Tuning a minibinder against ribonuclease VapC

The target is ribonuclease VapC from Actinomycetes: MIIADTNVVSELFKPTPDPRVIAWLENASDVTITAVTVGEIWAGIENLPDGRRKTGLRELAEDLFSEFGAEIQDYDFAAAHIYGQIVSARRRLGRPIGYADAQIASICAANGWPVATRNVKDFTDIGIEVINPWDG

The starting design is a 71-residue minibinder: MSEEYKKFEKFLKKNDPKGYKLFMKFKNRIKEDEDEDEDDDDDDDDDDYEAIMMAALMRIIEFLHLRRERQ

The two are predicted to dock like this:
């Protein structure tokens, strides 16, 4: 399985998505997301001005996430244990990692799965494979 | 709706019942949001909104369709 980071999944919702990312998603086998990404997308949608666009994006997101269903990966106890190791290691390197990225990385590490992301350097030196759909 | 949407709808009806149900749910929602009044000459971008949301819907449905075929 490959975990699509929030920025990869968000391309599905953008008015002008990068066609490389859409093609990557359409051709990739065994892609899923995390509950962390679900929460980030919901937060992004709820921060939009009230109106038809916000309402429409809520419905699209709800339908998309319901189709993933049980494949959505939780931030569970095993991932939480790895989270501390990742945060500490990155801090020692002088390259701290954000909370959401660390949680996503922890889920990837717990499963032995790659992350697909635009921000490759946010996930380097963590011991997980990083894929950038914007590179093709 | 554009001719592109009609072709996509026909494809889904024959090939992807789950995608068709989702497409029709959303299409009907957009239709319900339209009033019969055509009194809006201001900077209302209803065509842009509808086109943007329908394009996003088609991308999501196509992604989900391809995903289901691989599984």
């Amino acid at each position: 399985m490959i975990i699509a980071d929030t920025n990869v999944v968000s391309e599905l919702f953008k008015p002008t998505p990068d066609p490389r990312v859409i093609a990557w998603l359409e051709n990739a086998s065994d892609v899923t997301i995390t509950a962390v990404t679900v929460g980030e997308i919901w937060a992004g949608i709820e921060n939009l001005p009230d109106g038809r666009r916000k309402t429409g994006l809520r419905e699209l997101a709800e339908d998309l996430f319901s189709e993933f269903g049980a494949e959505i990966q939780d931030y569970d106890f095993a991932a939480a244990h790895i989270y501390g190791q990742i945060v500490s290691a990155r801090r020692r390197l002088g390259r701290p990692i954000g909370y959401a990225d660390a949680q996503i990385a922890s889920i990837c590490a717990a499963n032995g799965w790659p992350v697909a992301t635009r921000n490759v350097k946010d996930f380097t030196d963590i011991g997980i494979e990083v894929i950038n759909p914007w590179d093709g | 709706m554009s001719e592109e949407y009609k072709k996509f709808e026909k494809f889904l009806k024959k090939n992807d019942p789950k995608g068709y149900k989702l497409f029709m749910k959303f299409k009907n929602r957009i239709k319900e949001d339209e009033d019969e009044d055509e009194d809006d000459d201001d900077d209302d971008d209803d065509d842009d909104y509808e086109a943007i949301m329908m394009a996003a819907l088609m991308r999501i449905i196509e992604f989900l369709h391809l995903r289901r075929e691989r599984q």

The site is mostly helical. Target residues L12, F13, L25, L57, L60, L64 and F68 form a hydrophobic surface, bordered by basic R52 and R53 and acidic E26, E59, D63, E67 and E71. The binder meets it with its second and third helices. All structures and binding effects here are model predictions, and experiments might show something different.

Trial 1. Binder R29, in helix 2, forms a salt bridge with target E59. What does R29→K do?

Result: The modelled interaction is essentially unchanged, and the starting design remains the running best. Lysine makes the same salt bridge, so either positive side chain appears to serve.

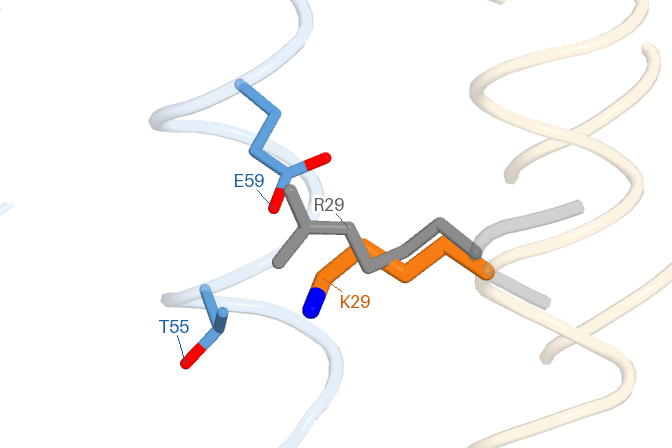
R29→K beside target E59, with the old side chain gray, the new one orange and target residues blue. Only one of the repeated predictions is pictured each time, with dashes for its possible hydrogen bonds; the text counts only contacts that most of the models share.

Trial 2. Binder I60, in helix 3, rests against target F13, L60 and L64. How does I60→N fare?

Result: The calculation disfavors it, so I60 stays. The variant cannot be placed reliably on the target. A polar amide is probably a poor match for such oily neighbors.

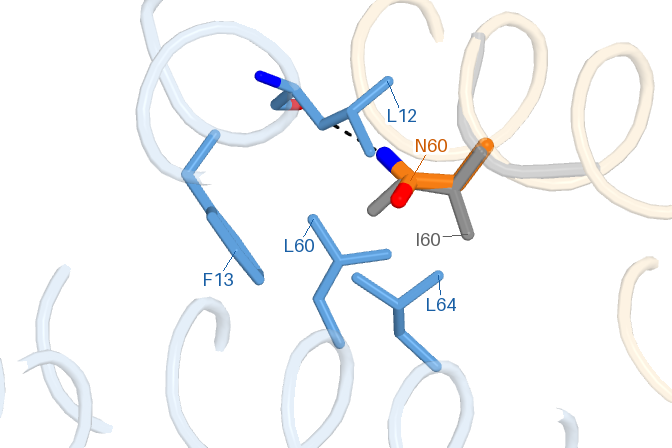
I60→N with target L12, F13, L60 and L64.

Trial 3. One helical turn away, binder A56 only grazes target L12 and L60. What happens with A56→V?

Result: The modelled interaction gets stronger, and V56 joins the running best. Valine sits against target F13 and L60, while binder L57 and I60 lose touch with that leucine. The added methyl groups likely fill hydrophobic space that alanine leaves open.

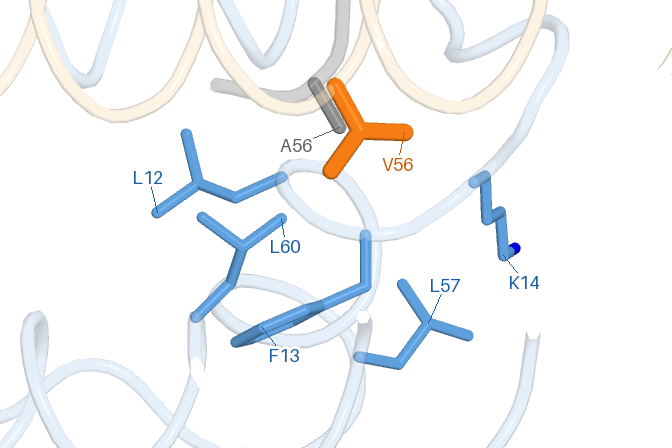
A56→V with target L12, F13 and L60.

Trial 4. Binder I52, in helix 3, leans on target P15. What about I52→Y?

Result: This substitution is predicted to strengthen binding and is kept. Tyrosine retains P15, reaches target R53 and L57, and hydrogen-bonds to the backbone of target F13. That extra reach may be what helps in this version of the binder.

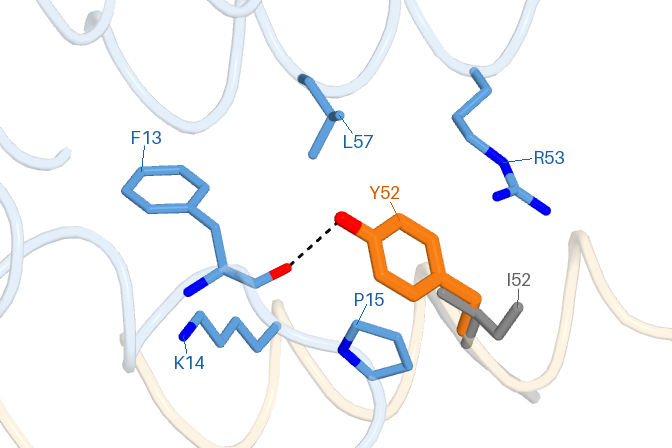
I52→Y with target F13, P15, R53 and L57.

Trial 5. Binder F26, in helix 2, now touches target E59, L60 and D63. Binder D44, in a loop, brushes target R52, and L66, in helix 3, meets target E26. What comes of F26→H + D44→M + L66→A?

Result: The combination is favored by the calculation and becomes the running best. H26 keeps target E59 and L60 and hydrogen-bonds to D63. M44 lies against target R53, with a backbone hydrogen bond to R52. A66 still meets E26, and binder L57 regains target L60. Histidine plausibly suits the acidic border, but no single substitution can be credited.

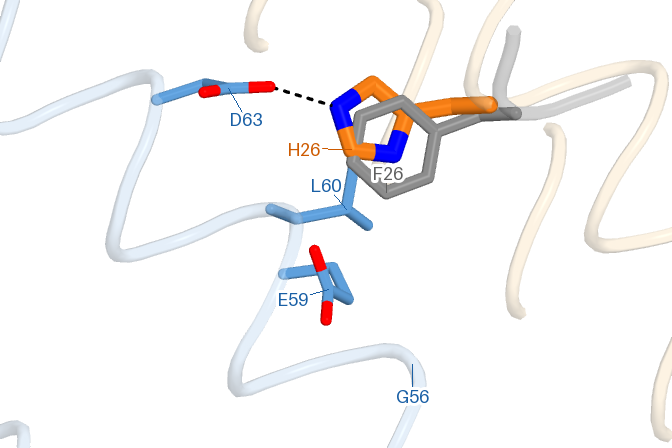
F26→H with target G56, E59, L60 and D63.

Trial 6. Binder Y52 still engages target F13, P15, R53 and L57. What does the reversal Y52→I do here?

Result: The prediction hardly moves, and Y52 stays. Isoleucine touches only P15, so the contacts do not explain the tie. Tyrosine's earlier advantage may depend on the rest of the binder.

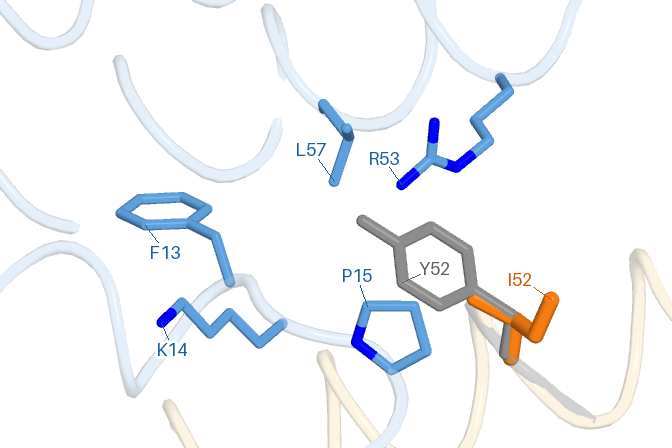
Y52→I with target F13, P15, R53 and L57.

Trial 7. Binder R59, in helix 3, hydrogen-bonds to the backbone of target L12 and K14 and lies along L12, P17 and I22. How does R59→F compare?

Result: It is predicted to weaken binding greatly and is dropped. No dependable bound arrangement emerges. A phenyl ring cannot donate hydrogen bonds to backbone carbonyls, so the binder probably loses an anchor.

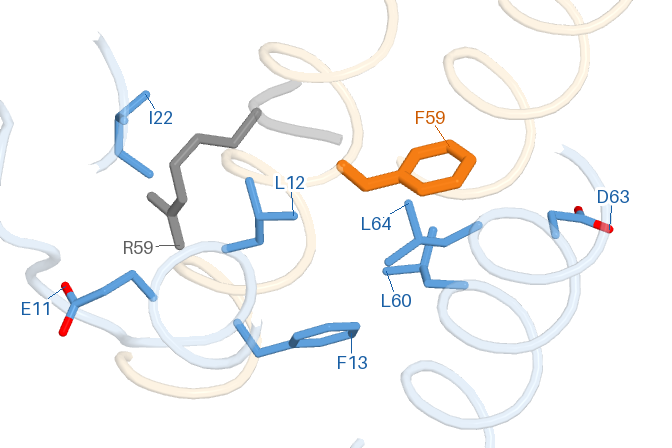
R59→F laid onto the earlier design's pose, with target L12, F13 and I22.

Trial 8. Binder R29 touches target G56 and E59. In helix 3, binder L64 meets target L64 and E67, while binder R67 rests on target F68, pairs with E71 and hydrogen-bonds to the E67 backbone. What follows from R29→S + L64→G + R67→E?

Result: The modelled interaction gets much weaker, and none is kept. The binder's placement is too uncertain to read contacts from. Serine shortens the reach, glycine removes packing and can loosen a helix, and glutamate may repel target E71, but their shares cannot be separated.

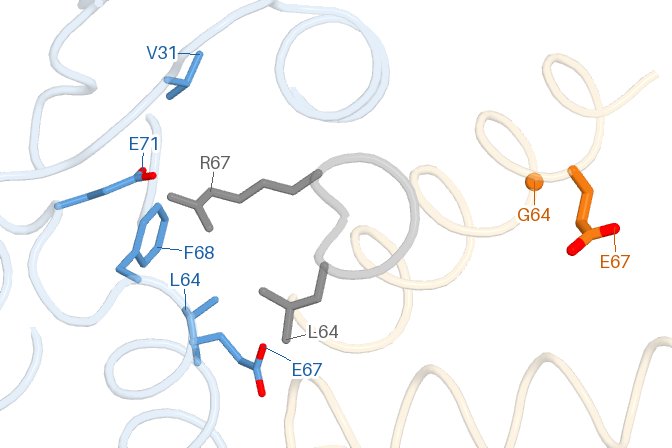
L64→G + R67→E laid onto the earlier design's pose, with target V31, L64, E67, F68 and E71.

Trial 9. With binder R67 still engaging target E67, F68 and E71, what does R67→H do alone?

Result: The calculation has no clear preference, so R67 remains. Histidine stays against F68 and hydrogen-bonds to E71, suggesting that a polar partner can stand in for the salt bridge.

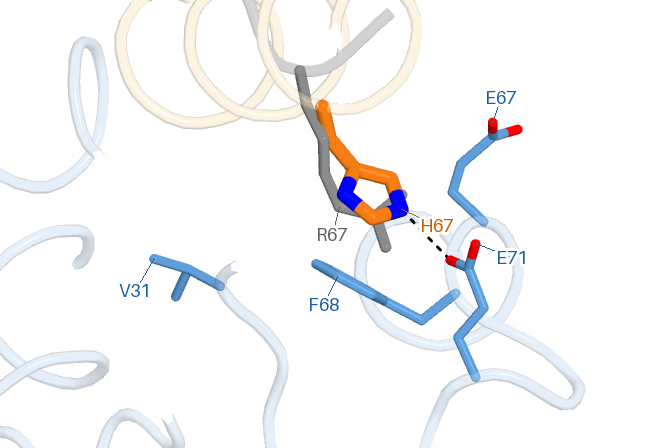
R67→H with target V31, E67, F68 and E71.

Trial 10. Binder L57, in helix 3, contacts target L60. What is the effect of L57→A?

Result: The calculation favors it, and A57 enters the running best. Alanine still reaches L60. In the binder's loop, D42 meets target R53, and D41 gains a backbone hydrogen bond with target D50, although their negative charges come close. Binder K18 and L22 lose packing against target E67 and D63, respectively, and binder D33 loses a hydrogen bond to R52. The smaller side chain may let the binder settle differently, since the local contact alone does not explain the gain.

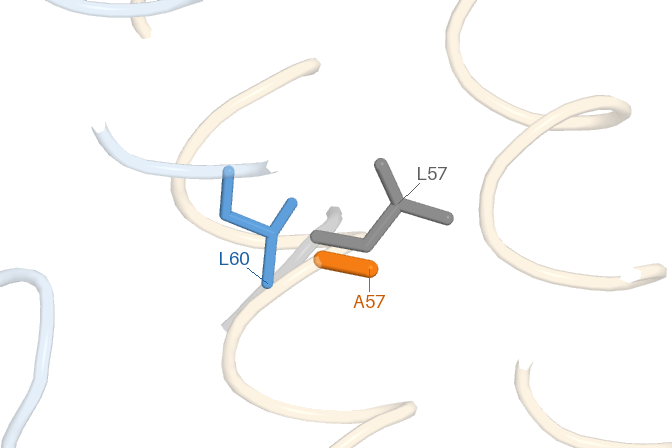
L57→A with target L60.

Trial 11. Binder L64 sits against target L64 and E67. How does L64→R turn out?

Result: It is strongly disfavored by the calculation, and leucine stays. Arginine forms a salt bridge with target D63 and touches E67, but leaves target L64. Binder H26 loses its bond to D63, binder K25 switches from D63 to E59, and binder K18 loses its salt bridge to E67. The new charge pair seems to cost both hydrophobic packing and existing polar links.

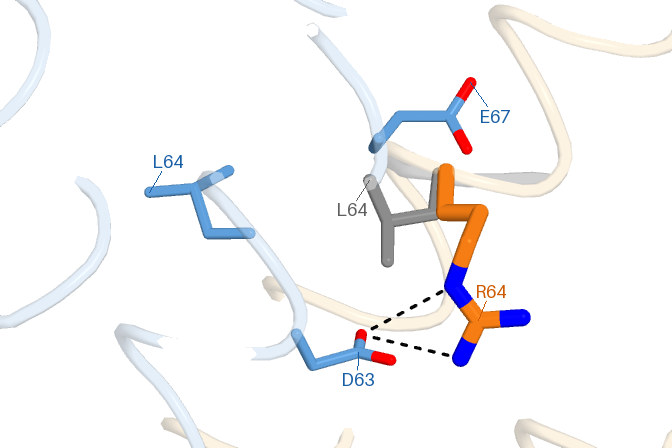
Binder L64→R with target D63, L64 and E67.

Trial 12. Binder L22, in helix 2, now only skims target D63. What does L22→Y bring?

Result: Predicted binding is about level, and L22 is retained. Tyrosine lies against target D63 and E67 and hydrogen-bonds to E67, perhaps merely replacing bonds that water would supply.

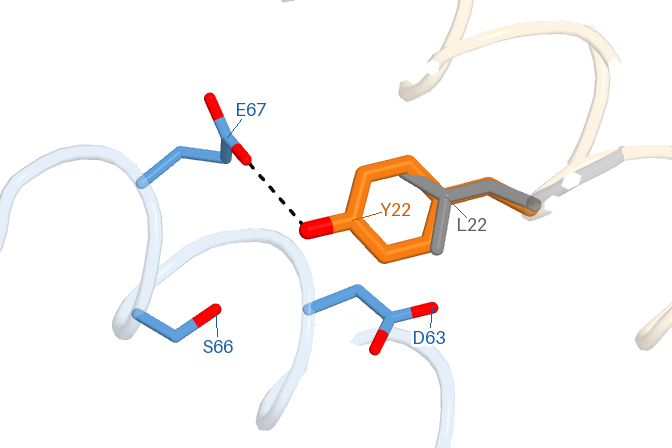
L22→Y with target D63, S66 and E67.

Trial 13. Binder E62, in helix 3, is close to the similarly charged target E26. Does E62→Q change things?

Result: The modelled interaction holds steady, so E62 stays. Glutamine removes the like-charge pairing and scarcely reaches E26. Any repulsion there is probably mild.

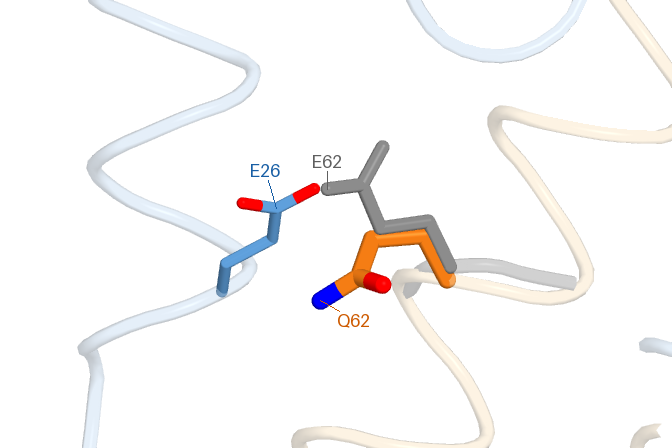
E62→Q with target E26.

Trial 14. Binder D37, in the acidic loop, has no lasting contact with the target. What happens with D37→S?

Result: The calculation is indifferent, and the substitution is set aside. Serine finds no steady partner either, which likely accounts for the tie.

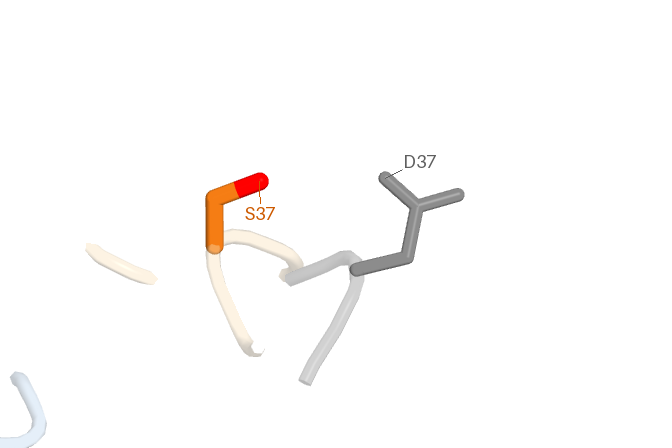
D37→S with the old binder laid onto the new pose and no target residue near enough to draw.

Trial 15. Binder D37 has no regular partner, loop residue D45 grazes target R52, and binder E62 is near target E26. How does D37→S + D45→S + E62→Q do?

Result: Predicted binding is much the same, and the running best stands. S45 makes a backbone hydrogen bond to R52, while S37 and Q62 brush R52 and E26, respectively. Trimming this much negative charge appears to matter little.

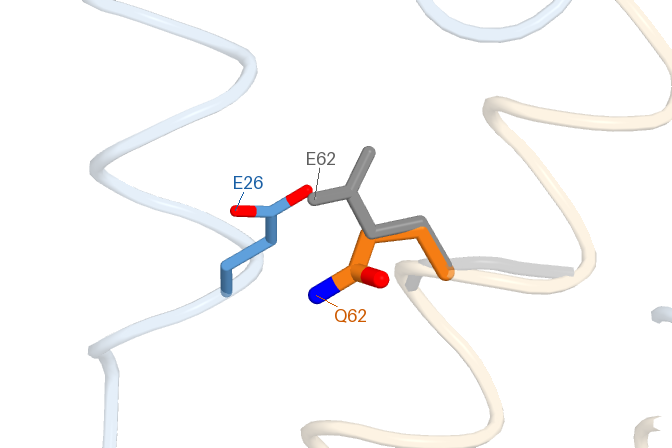
E62→Q from the combined substitutions, with target E26.

Trial 16. Binder F63, in helix 3, spans target L12, L25, E26, L64 and F68. What about F63→L?

Result: It is neither favored nor disfavored by the calculation, and F63 remains. Leucine keeps only L12, L25 and E26. The binder also loses the K18 salt bridge to target E67 and R70's contact with target N27. A smaller hydrophobic group apparently suffices, though the contacts do not show why these losses are tolerated.

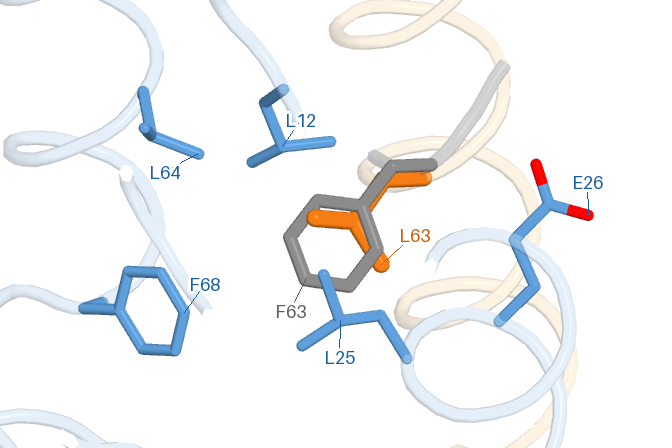
F63→L with target L12, L25, E26, L64 and F68.

Trial 17. Binder K25, in helix 2, makes a salt bridge with target D63. What does K25→H do?

Result: There is little change in the modelled interaction, and K25 is kept. Histidine hydrogen-bonds to target E59 instead, so one acidic partner may compensate for the other.

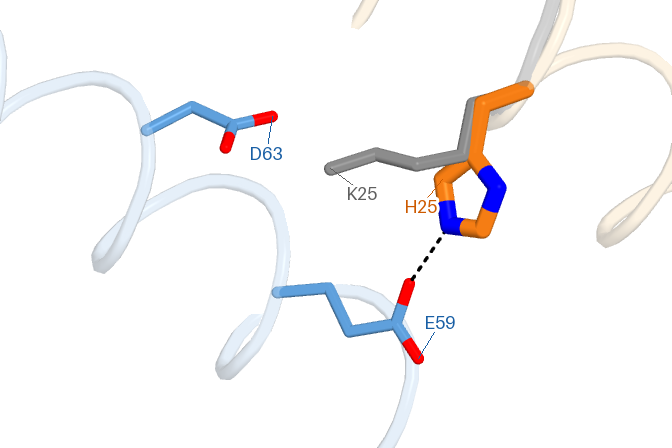
K25→H with target E59 and D63.

Trial 18. Binder R68, near the end of helix 3, lies against target E67 and pairs with its charge. How does R68→M compare?

Result: Predicted binding is comparable, and R68 stays. Methionine makes no persistent contact, which suggests that this outlying salt bridge contributes little.

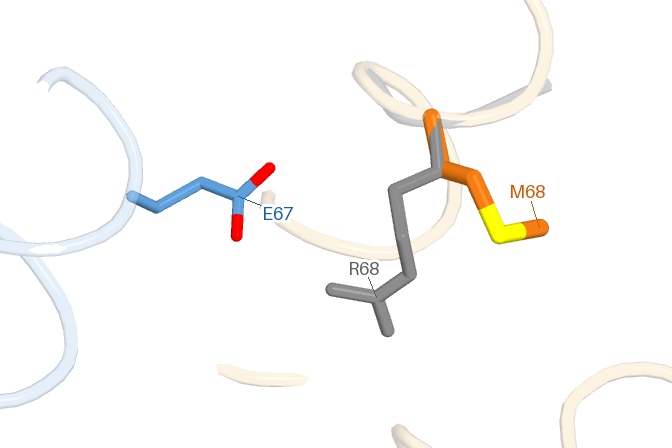
R68→M with target E67.

The overall best is the design from trial 10, carrying F26→H + D44→M + I52→Y + A56→V + L57→A + L66→A. The calculation favors it over the start by a large margin, and its interface is predicted with confidence.

Its sequence is: MSEEYKKFEKFLKKNDPKGYKLFMKHKNRIKEDEDEDEDDDDDMDDDDYEAYMMAVAMRIIEFLHARRERQ

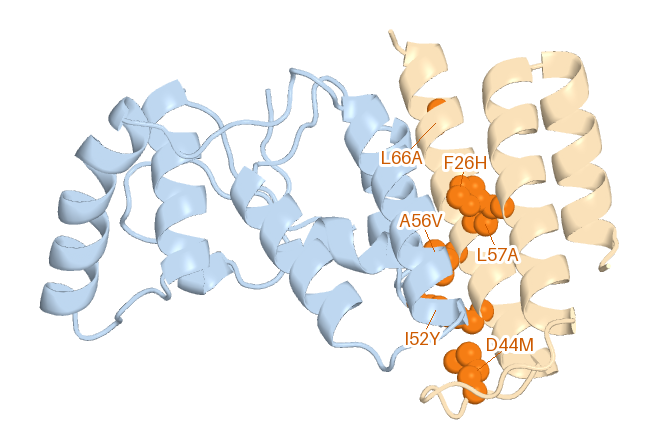
The whole final complex, with the target pale blue, the binder pale orange and side chains that differ from the start as orange spheres.

So what does VapC want from a binder? The predictions favor a helix with well-sized hydrophobic side chains facing target F13, L60 and L64. On the binder, that means valine over alanine at 56, alanine over leucine at 57, isoleucine at 60 and leucine at 64. Position 63 accepts phenylalanine or leucine. Beside this core, the predictions favor arginine at 59, where it can hydrogen-bond to the backbone of target L12 and K14.

The border is more forgiving in the calculations. Binder positions 25, 29 and 67 each tolerate an alternative that still bonds to a target acid. Tyrosine at 52 is favored in one setting and neutral in another, and H26, M44 and A66 are supported only as a group. Extra contacts at 22 and fewer acidic residues bring no predicted gain.

The substitutions to avoid, by these predictions, are a polar or charged side chain at binder 60 or 64, even one that gains a salt bridge, a nonpolar ring in place of R59, and the combination of serine at 29, glycine at 64 and glutamate at 67.